# Mutations at the interface between a nanobody and a virulence factor domain

A lone tryptophan, set in a β-strand near a helical tyrosine and leucine, distinguishes the site examined here. The target is a virulence factor domain-containing protein, possibly represented by just one of its domains, and the binder is a nanobody (VHH). Every structure and binding effect described is computed rather than measured.

Target sequence: MAEVTVVFWRDIPAQVIVGKGRRGAKVQLTERFEQAIDRCAMKIGAKDADAYLAEWRKAPPYEAEGEQEDVARREAARLEAEYDTERLKALIASDGWAKA

Starting nanobody: QVQLVESGGALVQPGGSLRLSCAASGFTVRGSQMRWYRQAPGKEREWVATIGSLGGATAYEDSVKGRFTISRDDARNTVYLQMNSLKPEDTAVYYCAKADVDLETLTEDISWGQGTQVTVSS

Predicted structure:
């Protein structure tokens, strides 16, 4: 079992981390996620490092079966599929927050 | 090794224009959040402008909106600050900065340039 942590800016995912420390596996999501985060941060007036930094968070970790590197790639692929174009547009429209 | 070298600072009259350049090495500007700060004598360094890591989104401090434009040239690995309608209160040392968020610790590390002096005076 491998421990998975997904890093978000507000409700937009950015990176998958599996394991701990510098030797854990990490997968950055594709550029469209970073573009969405940039748009939301600049749109809402995140004018300095403190405001921008405060919105980064780690989701509660969970367990997944497999080797660290394989789990990281698999979980990143799941997030890529889950957060399709329509979902990212909705997140951008809501300033990075998911709606009920 | 991250290095940022600012240039283009000068003495200019009120109402004038300057373009500052920030030549980057040791990293790729595309993919990095880049910022300009300034520090007037006796004051704390203050944020001026930010350009997002992938280039499209920008934000500005209120007093420079409409007068300053941050931009970048990924092919030249260079960031710019176009400054128009300069005022005496814009007099400061201007610093280019690279902002990194360590996603494991959720802390920010800023890499600074050495600065370029802009003086707006009659």
């Amino acid at each position: 079992m491998a421990e998975v942590t997904v890093v978000f800016w507000r409700d937009i995912p950015a990176q998958v981390i599996v394991g701990k420390g510098r030797r854990g596996a990490k997968v950055q999501l594709t550029e469209r996620f970073e573009q969405a985060i940039d748009r939301c941060a600049m749109k809402i007036g995140a004018k300095d490092a403190d405001a921008y930094l405060a919105e980064w968070r780690k989701a509660p970790p969970y367990e997944a079966e497999g080797e660290q590197e394989d789990v990281a790639r698999r979980e990143a692929a799941r997030l890529e599929a889950e957060y399709d174009t329509e979902r990212l547009k909705a997140l951008i429209a809501s300033d990075g927050w998911a709606k009920a | 090794q991250v290095q940022l070298v600012e240039s283009g600072g000068a003495l200019v009259q009120p109402g004038g224009s300057l373009r500052l350049s920030c030549a980057a090495s040791g990293f790729t500007v595309r993919g990095s959040q880049m910022r300009w700060y300034r520090q007037a004598p006796g004051k704390e360094r203050e944020w001026v402008a930010t350009i997002g890591s992938l280039g499209g989104a920008t934000a500005y401090e209120d007093s420079v909106k409409g007068r300053f434009t941050i931009s970048r040239d990924d092919a030249r690995n260079t960031v710019y600050l176009q400054m128009n309608s300069l005022k005496p209160e814009d007099t400061a040392v201007y610093y280019c900065a690279k902002a990194d968020v360590d996603l494991e610790t959720l802390t920010e590390d800023i890499s600074w340039g050495q600065g370029t002096q802009v003086t707006v005076s009659s």

Residues are numbered sequentially along each chain, without an antibody numbering scheme. In the starting model, the nanobody's CDR3 loop covers that tryptophan, target W56, along with target Y52 and L53. CDR2 lies along the target helix bearing E31, E34, Q35, D38 and M42. Each design makes one mutation in the parent sequence, meaning the best sequence so far, and is judged against it.

## L54Y

L54Y in CDR2 is favored by the calculation and enters the parent sequence. Like leucine, tyrosine rests against target E31, E34 and Q35, although a backbone hydrogen bond to target D38 is absent from this model. This polar stretch of helix may be a poor setting for leucine, but the contacts do not explain the gain.

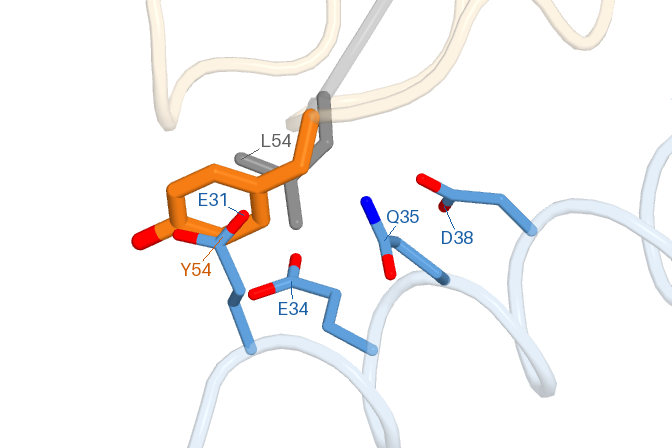
L54Y, with the old side chain in gray, the new one in orange, and target E31, E34, Q35 and D38 in blue. The close-ups each come from a single predicted structure, whose polar contacts are dashed; a bond that most other predictions lack is treated as absent in the text.

## A59V

With A59V in CDR2, the modelled interface deteriorates, so alanine stays. Both side chains touch target M42, and a contact gained between binder V101 and target Y52 does not compensate. The branched valine may be too bulky here.

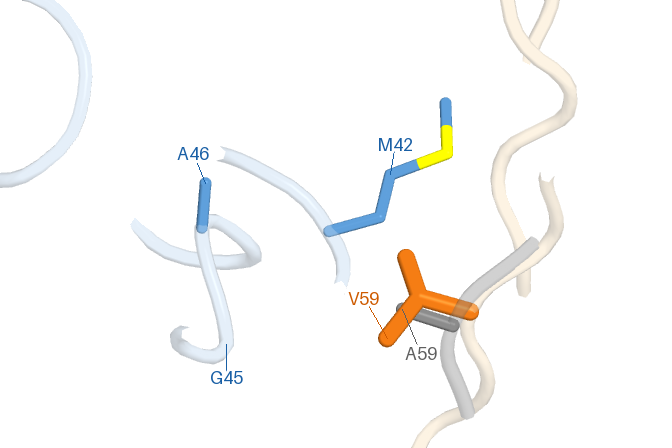
A59V beside target M42, G45 and A46.

## E108M

The CDR3 mutation E108M is expected to help and is carried forward. Glutamate holds a charge against the nonpolar target residues A49 and L53, whereas methionine meets both with a hydrophobic chain and also reaches target Y52. Better-matched chemistry is the likely reason, although binder R35 also gains a hydrogen bond to the backbone of target A46.

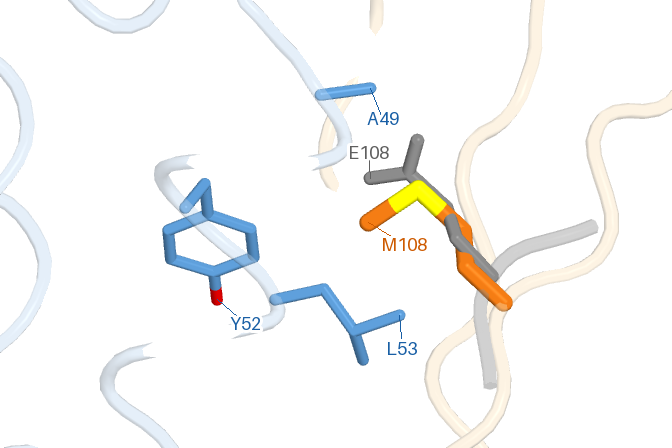
E108M with target A49, Y52 and L53.

## A59I

The calculation disfavors A59I, and the parent sequence stands. Isoleucine keeps the contact with target M42 and extends to G45 and K47, but binder A57 loses touch with target D38. The larger side chain may win its new contacts by displacing the neighboring part of CDR2.

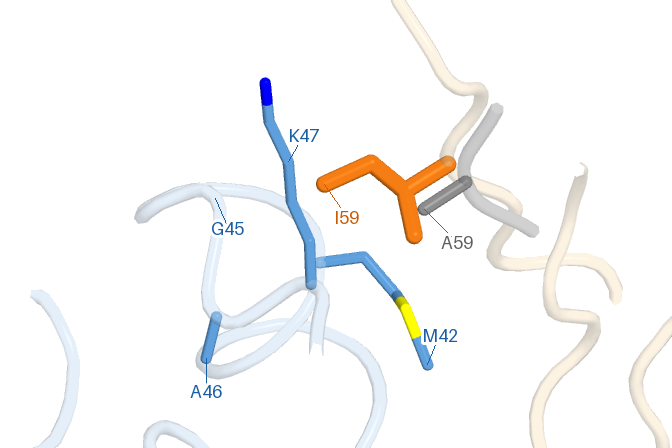
A59I near target M42, G45, A46 and K47.

## Y54S

Y54S leaves the prediction essentially unchanged, and tyrosine is retained. Serine no longer reaches target E31, but it still touches E34 and Q35 and adds a side-chain hydrogen bond to D38. The backbone bond to target D38, present again in the parent model, persists, and binder R35 gains a bond to the backbone of target K47. The aromatic ring appears dispensable.

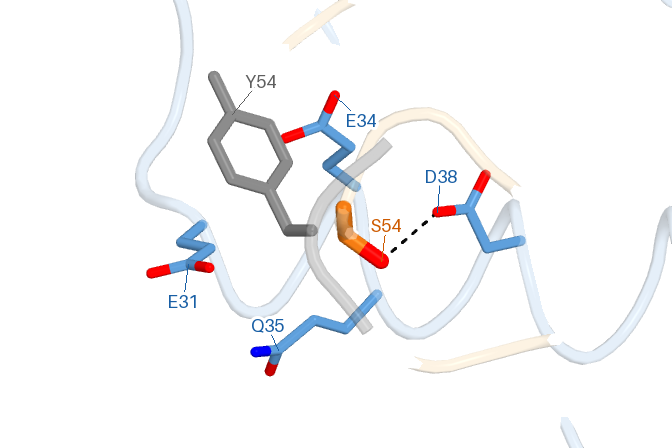
Y54S alongside target E31, E34, Q35 and D38.

## G52N

G52N in CDR2 is expected to hurt and is not adopted. Glycine only grazes target D38 and M42, while asparagine sits against both. Meanwhile, binder S53 loses its hydrogen bond and packing with target E34, and binder A57 separates from target D38. Having no side chain here probably lets the loop lie close to the helix.

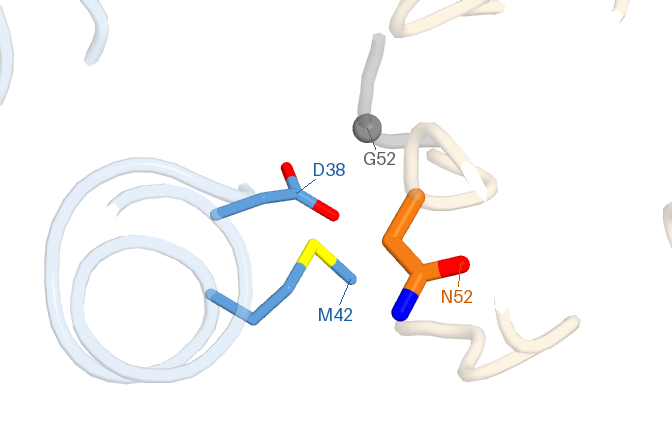
G52N with target D38 and M42.

## M108L

The calculation has no clear preference for M108L, so methionine remains. Leucine keeps target A49 and L53 as partners and exchanges Y52 for D50. Elsewhere, binder R35 bonds to the backbone of target K47, and binder Y54 loses contact with target Q35. The tie suggests that hydrophobic character matters more at position 108 than exact shape.

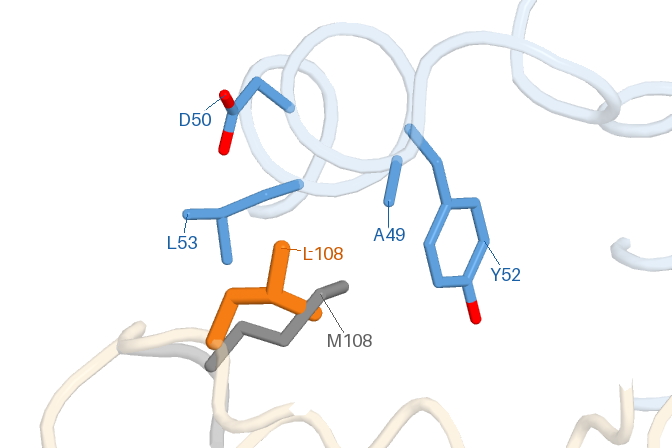
M108L among target A49, D50, Y52 and L53.

## Y54H

Y54H is predicted to be neutral and is not kept. Histidine lies against target E31 and E34, with backbone hydrogen bonds to Q35 and D38. Binder S53 trades packing against target E34 for a bond to target D38, and binder E104 loses its bond to the backbone of target G21. These exchanges seem to balance.

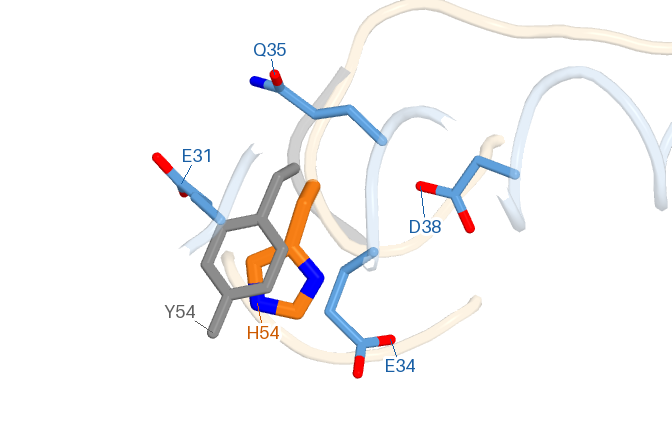
Y54H beside target E31, E34, Q35 and D38.

## S53Y

The modelled interface deteriorates with S53Y in CDR2, and serine is retained. Serine hydrogen-bonds to target E34 and, through its backbone, to target D38. Tyrosine gives up both bonds, instead leaning on D38 and bonding to target Y52. Even a new bond from binder Y54 to target E34 does not make up the difference, which suggests that a short polar side chain better suits this acidic pair.

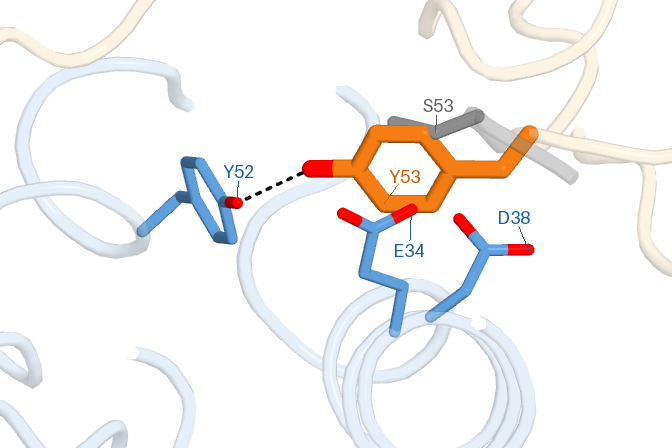
S53Y with target E34, D38 and Y52.

## L106Y

L106Y in CDR3 is strongly disfavored and is discarded. Tyrosine preserves leucine's contacts with target W56 and R57 and adds a hydrogen bond to the backbone of target K58. However, binder L103 loses target V7, and binder E104, despite a new salt bridge to K58, loses backbone-mediated bonds with target G21 and K58. Accommodating the ring seems to unseat the rest of the loop.

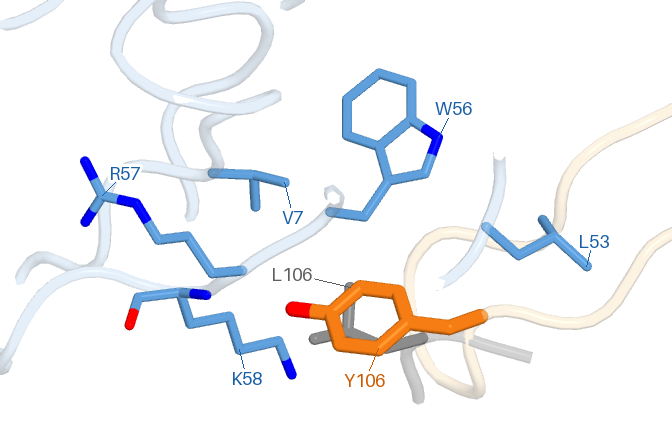
L106Y among target V7, L53, W56, R57 and K58.

## Y54I

Y54I makes no appreciable difference to the calculation, leaving the parent sequence as it is. Isoleucine reproduces the contacts with target E31, E34 and Q35 and the backbone bond to target D38, to which binder S53 gains a hydrogen bond. Since an aliphatic residue can match tyrosine, hydrophobicity alone cannot explain leucine's poorer showing.

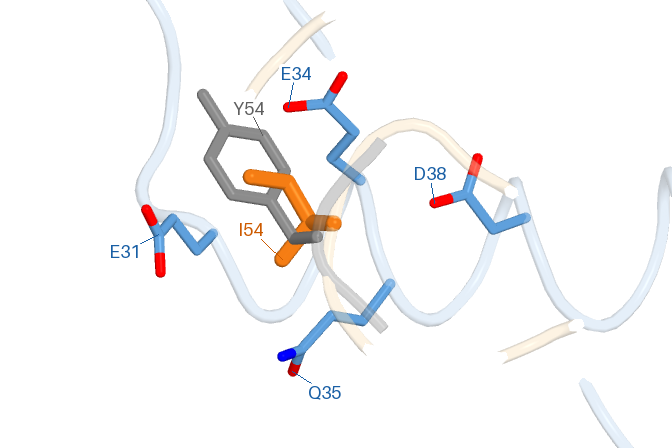
Y54I near target E31, E34, Q35 and D38.

## R35W

The CDR1 mutation R35W is expected to hurt considerably, so arginine stays. Tryptophan maintains the bond to the backbone of target A46 and the contact with A49, and also reaches target Y52. Binder Y37, S53 and A99 gain interactions with target A49, D38 and L53, respectively, while binder A57, E104 and M108 lose theirs with target D38, G21 and Y52. Such widespread change suggests that the rigid indole shifts how the nanobody sits, though losing the positive charge may also matter.

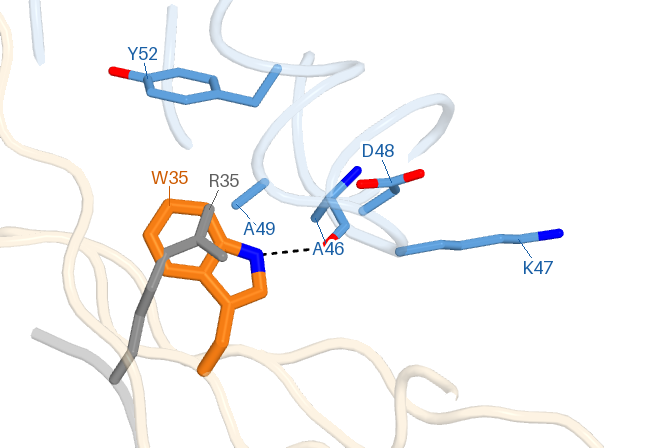
R35W with target A46, K47, D48, A49 and Y52.

## I110N

I110N in CDR3 is disfavored by the calculation and set aside. Isoleucine only brushes target A49, and asparagine makes no lasting contact with the target. Binder E104 also loses its bond to the backbone of target G21. The direct contacts explain little, but isoleucine may support the conformation of the loop.

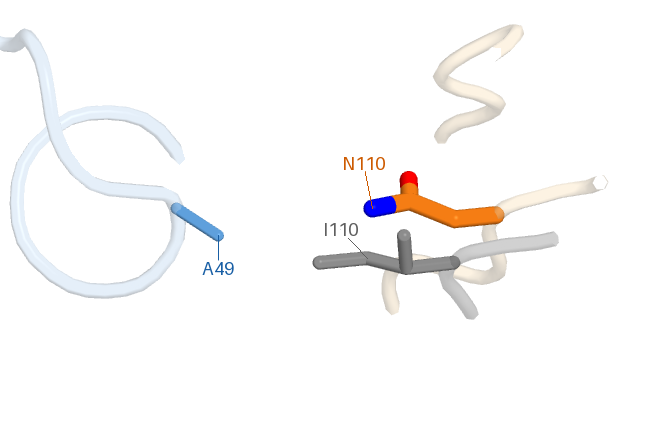
I110N beside target A49.

## A59P

A59P worsens the modelled interface, and alanine is again retained. Proline touches target A46 as well as M42, and binder Q33 also reaches M42, but binder A57 loses target D38. Proline's backbone constraint may contribute, yet the simplest reading across valine, isoleucine and proline is that this position has little room beyond a methyl group.

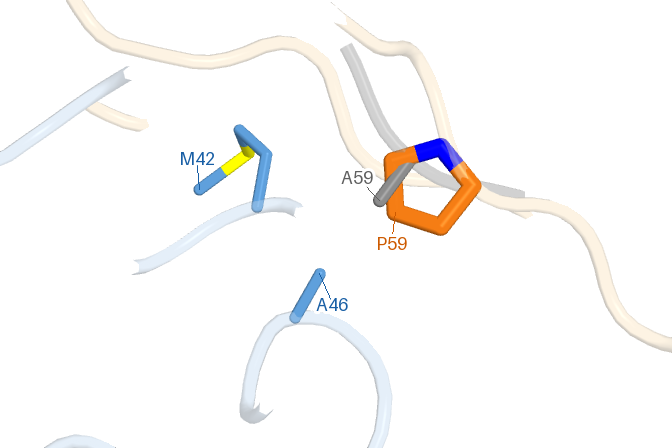
A59P near target M42 and A46.

## T58F

T58F in CDR2 is expected neither to help nor to hurt, and threonine stays. Both residues make only glancing contact with target M42, so the added ring apparently finds no target surface to cover.

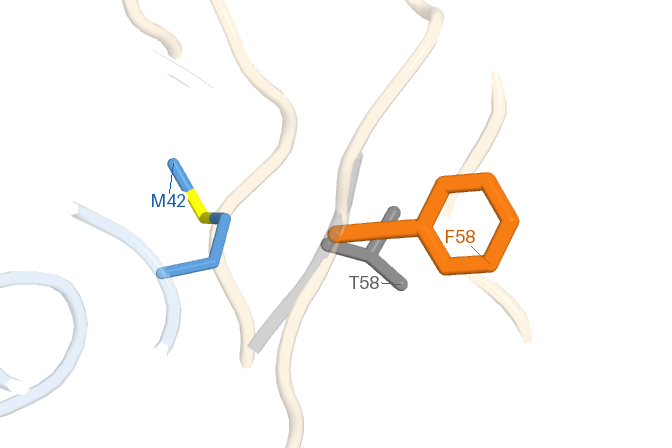
T58F with target M42.

## A99L

With A99L in CDR3, the modelled interface improves, and the mutation joins the parent sequence. Alanine has no stable partner on the target, whereas leucine reaches target A49 and Y52. Binder M108 shifts its contact from target Y52 to D50. Leucine plausibly fills a gap over nonpolar surface that alanine is too short to cover.

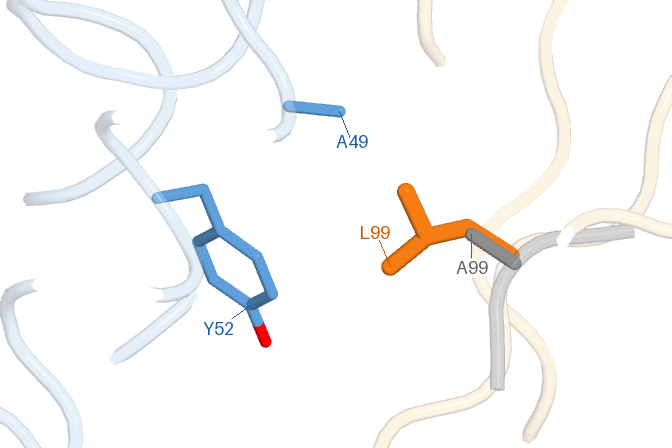
A99L beside target A49 and Y52.

## Y54G

The calculation is indifferent to Y54G, and tyrosine remains. Glycine gives up the packing against target E31, E34 and Q35 but forms a backbone hydrogen bond to target D38, which the current parent model lacks. That the whole side chain can go suggests that its packing contributes little overall.

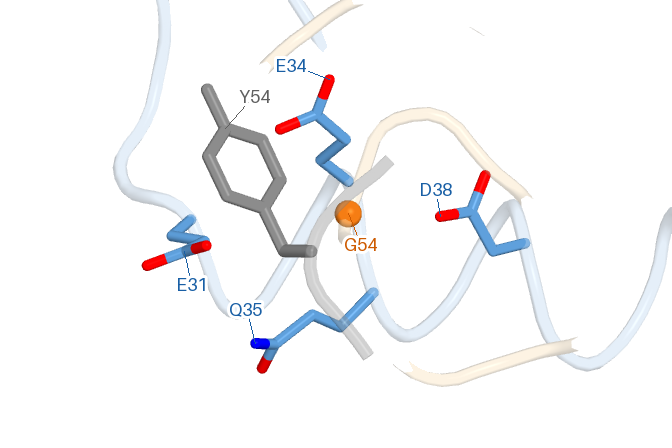
Y54G with target E31, E34, Q35 and D38.

## V101Y

V101Y in CDR3 is expected to hurt and is not carried forward. Valine nestles among target Y52, L53 and W56. Tyrosine keeps the latter two but loses Y52, and binder M108 parts from target D50. A compact, branched side chain probably fits this hydrophobic junction better than a long ring with a polar tip.

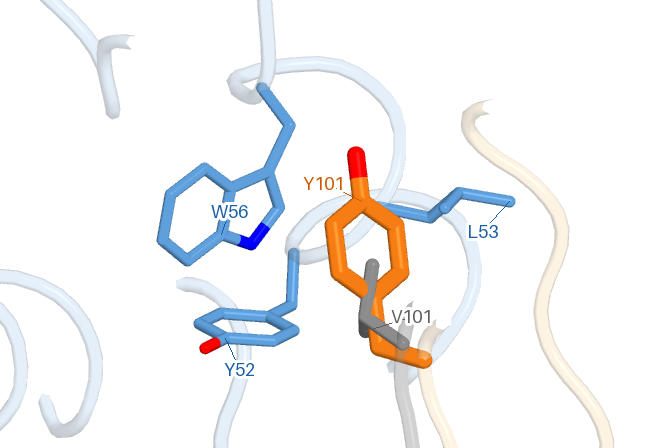
V101Y among target Y52, L53 and W56.

## T58M

T58M leaves the modelled interface about as it was, and the parent sequence is unchanged. Methionine, like threonine and phenylalanine, merely skims target M42, consistent with a side chain at the margin of the interface.

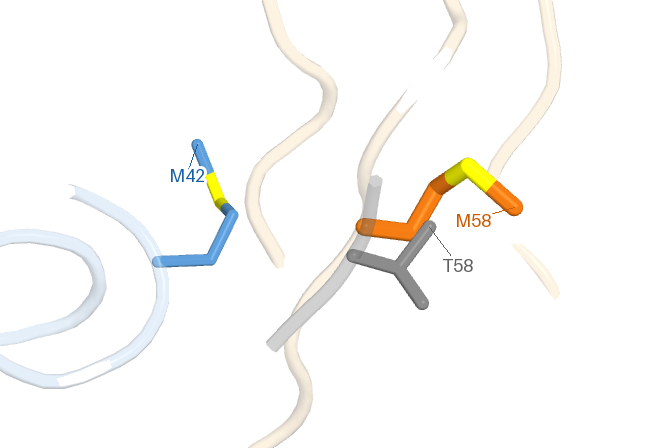
T58M beside target M42.

## L54Y, A99L and E108M together

The best design overall carries L54Y, A99L and E108M. The calculation strongly favors it over the starting nanobody and predicts its interface with confidence, although whether it really binds is unknown.

Final nanobody: QVQLVESGGALVQPGGSLRLSCAASGFTVRGSQMRWYRQAPGKEREWVATIGSYGGATAYEDSVKGRFTISRDDARNTVYLQMNSLKPEDTAVYYCAKLDVDLETLTMDISWGQGTQVTVSS

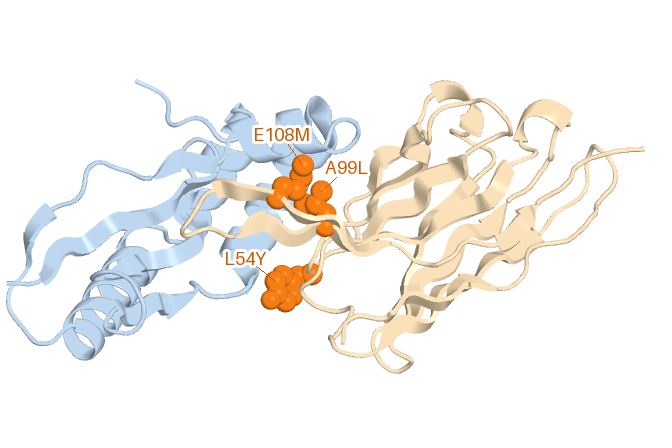
The whole final complex, with the target in pale blue, the binder in pale orange, and the side chains from L54Y, A99L and E108M as orange spheres.

The predictions favor a binder that covers the target's A49, Y52, L53 and W56 with nonaromatic, hydrophobic CDR3 side chains: leucine at 99, valine at 101, leucine at 106, and methionine or leucine at 108. Isoleucine is preferred to asparagine at nearby 110. Binder L103 and E104 extend the modelled interface across the target's strands, the latter through a salt bridge to target K26, though neither is tested by mutation.

Along the target helix from E31 to M42, the predictions favor small CDR2 residues: glycine at 52, a hydrogen-bonding serine at 53 and alanine at 59. Binder position 58 tolerates both replacements tried, and at 54 tyrosine, serine, histidine, isoleucine and glycine fare similarly, with only leucine behind. In CDR1, R30 pairs with target E31, and R35 bonds to the backbone of target A46.

The changes predicted to cost most are tryptophan at binder position 35 and tyrosine at 106, followed by losses such as those from added bulk at 52, 53, 59 or 101. Against this target, the calculation favors a larger side chain where it appears to fill vacant space over nonpolar surface, as at 99, and disfavors one where the loops already seem to fit closely.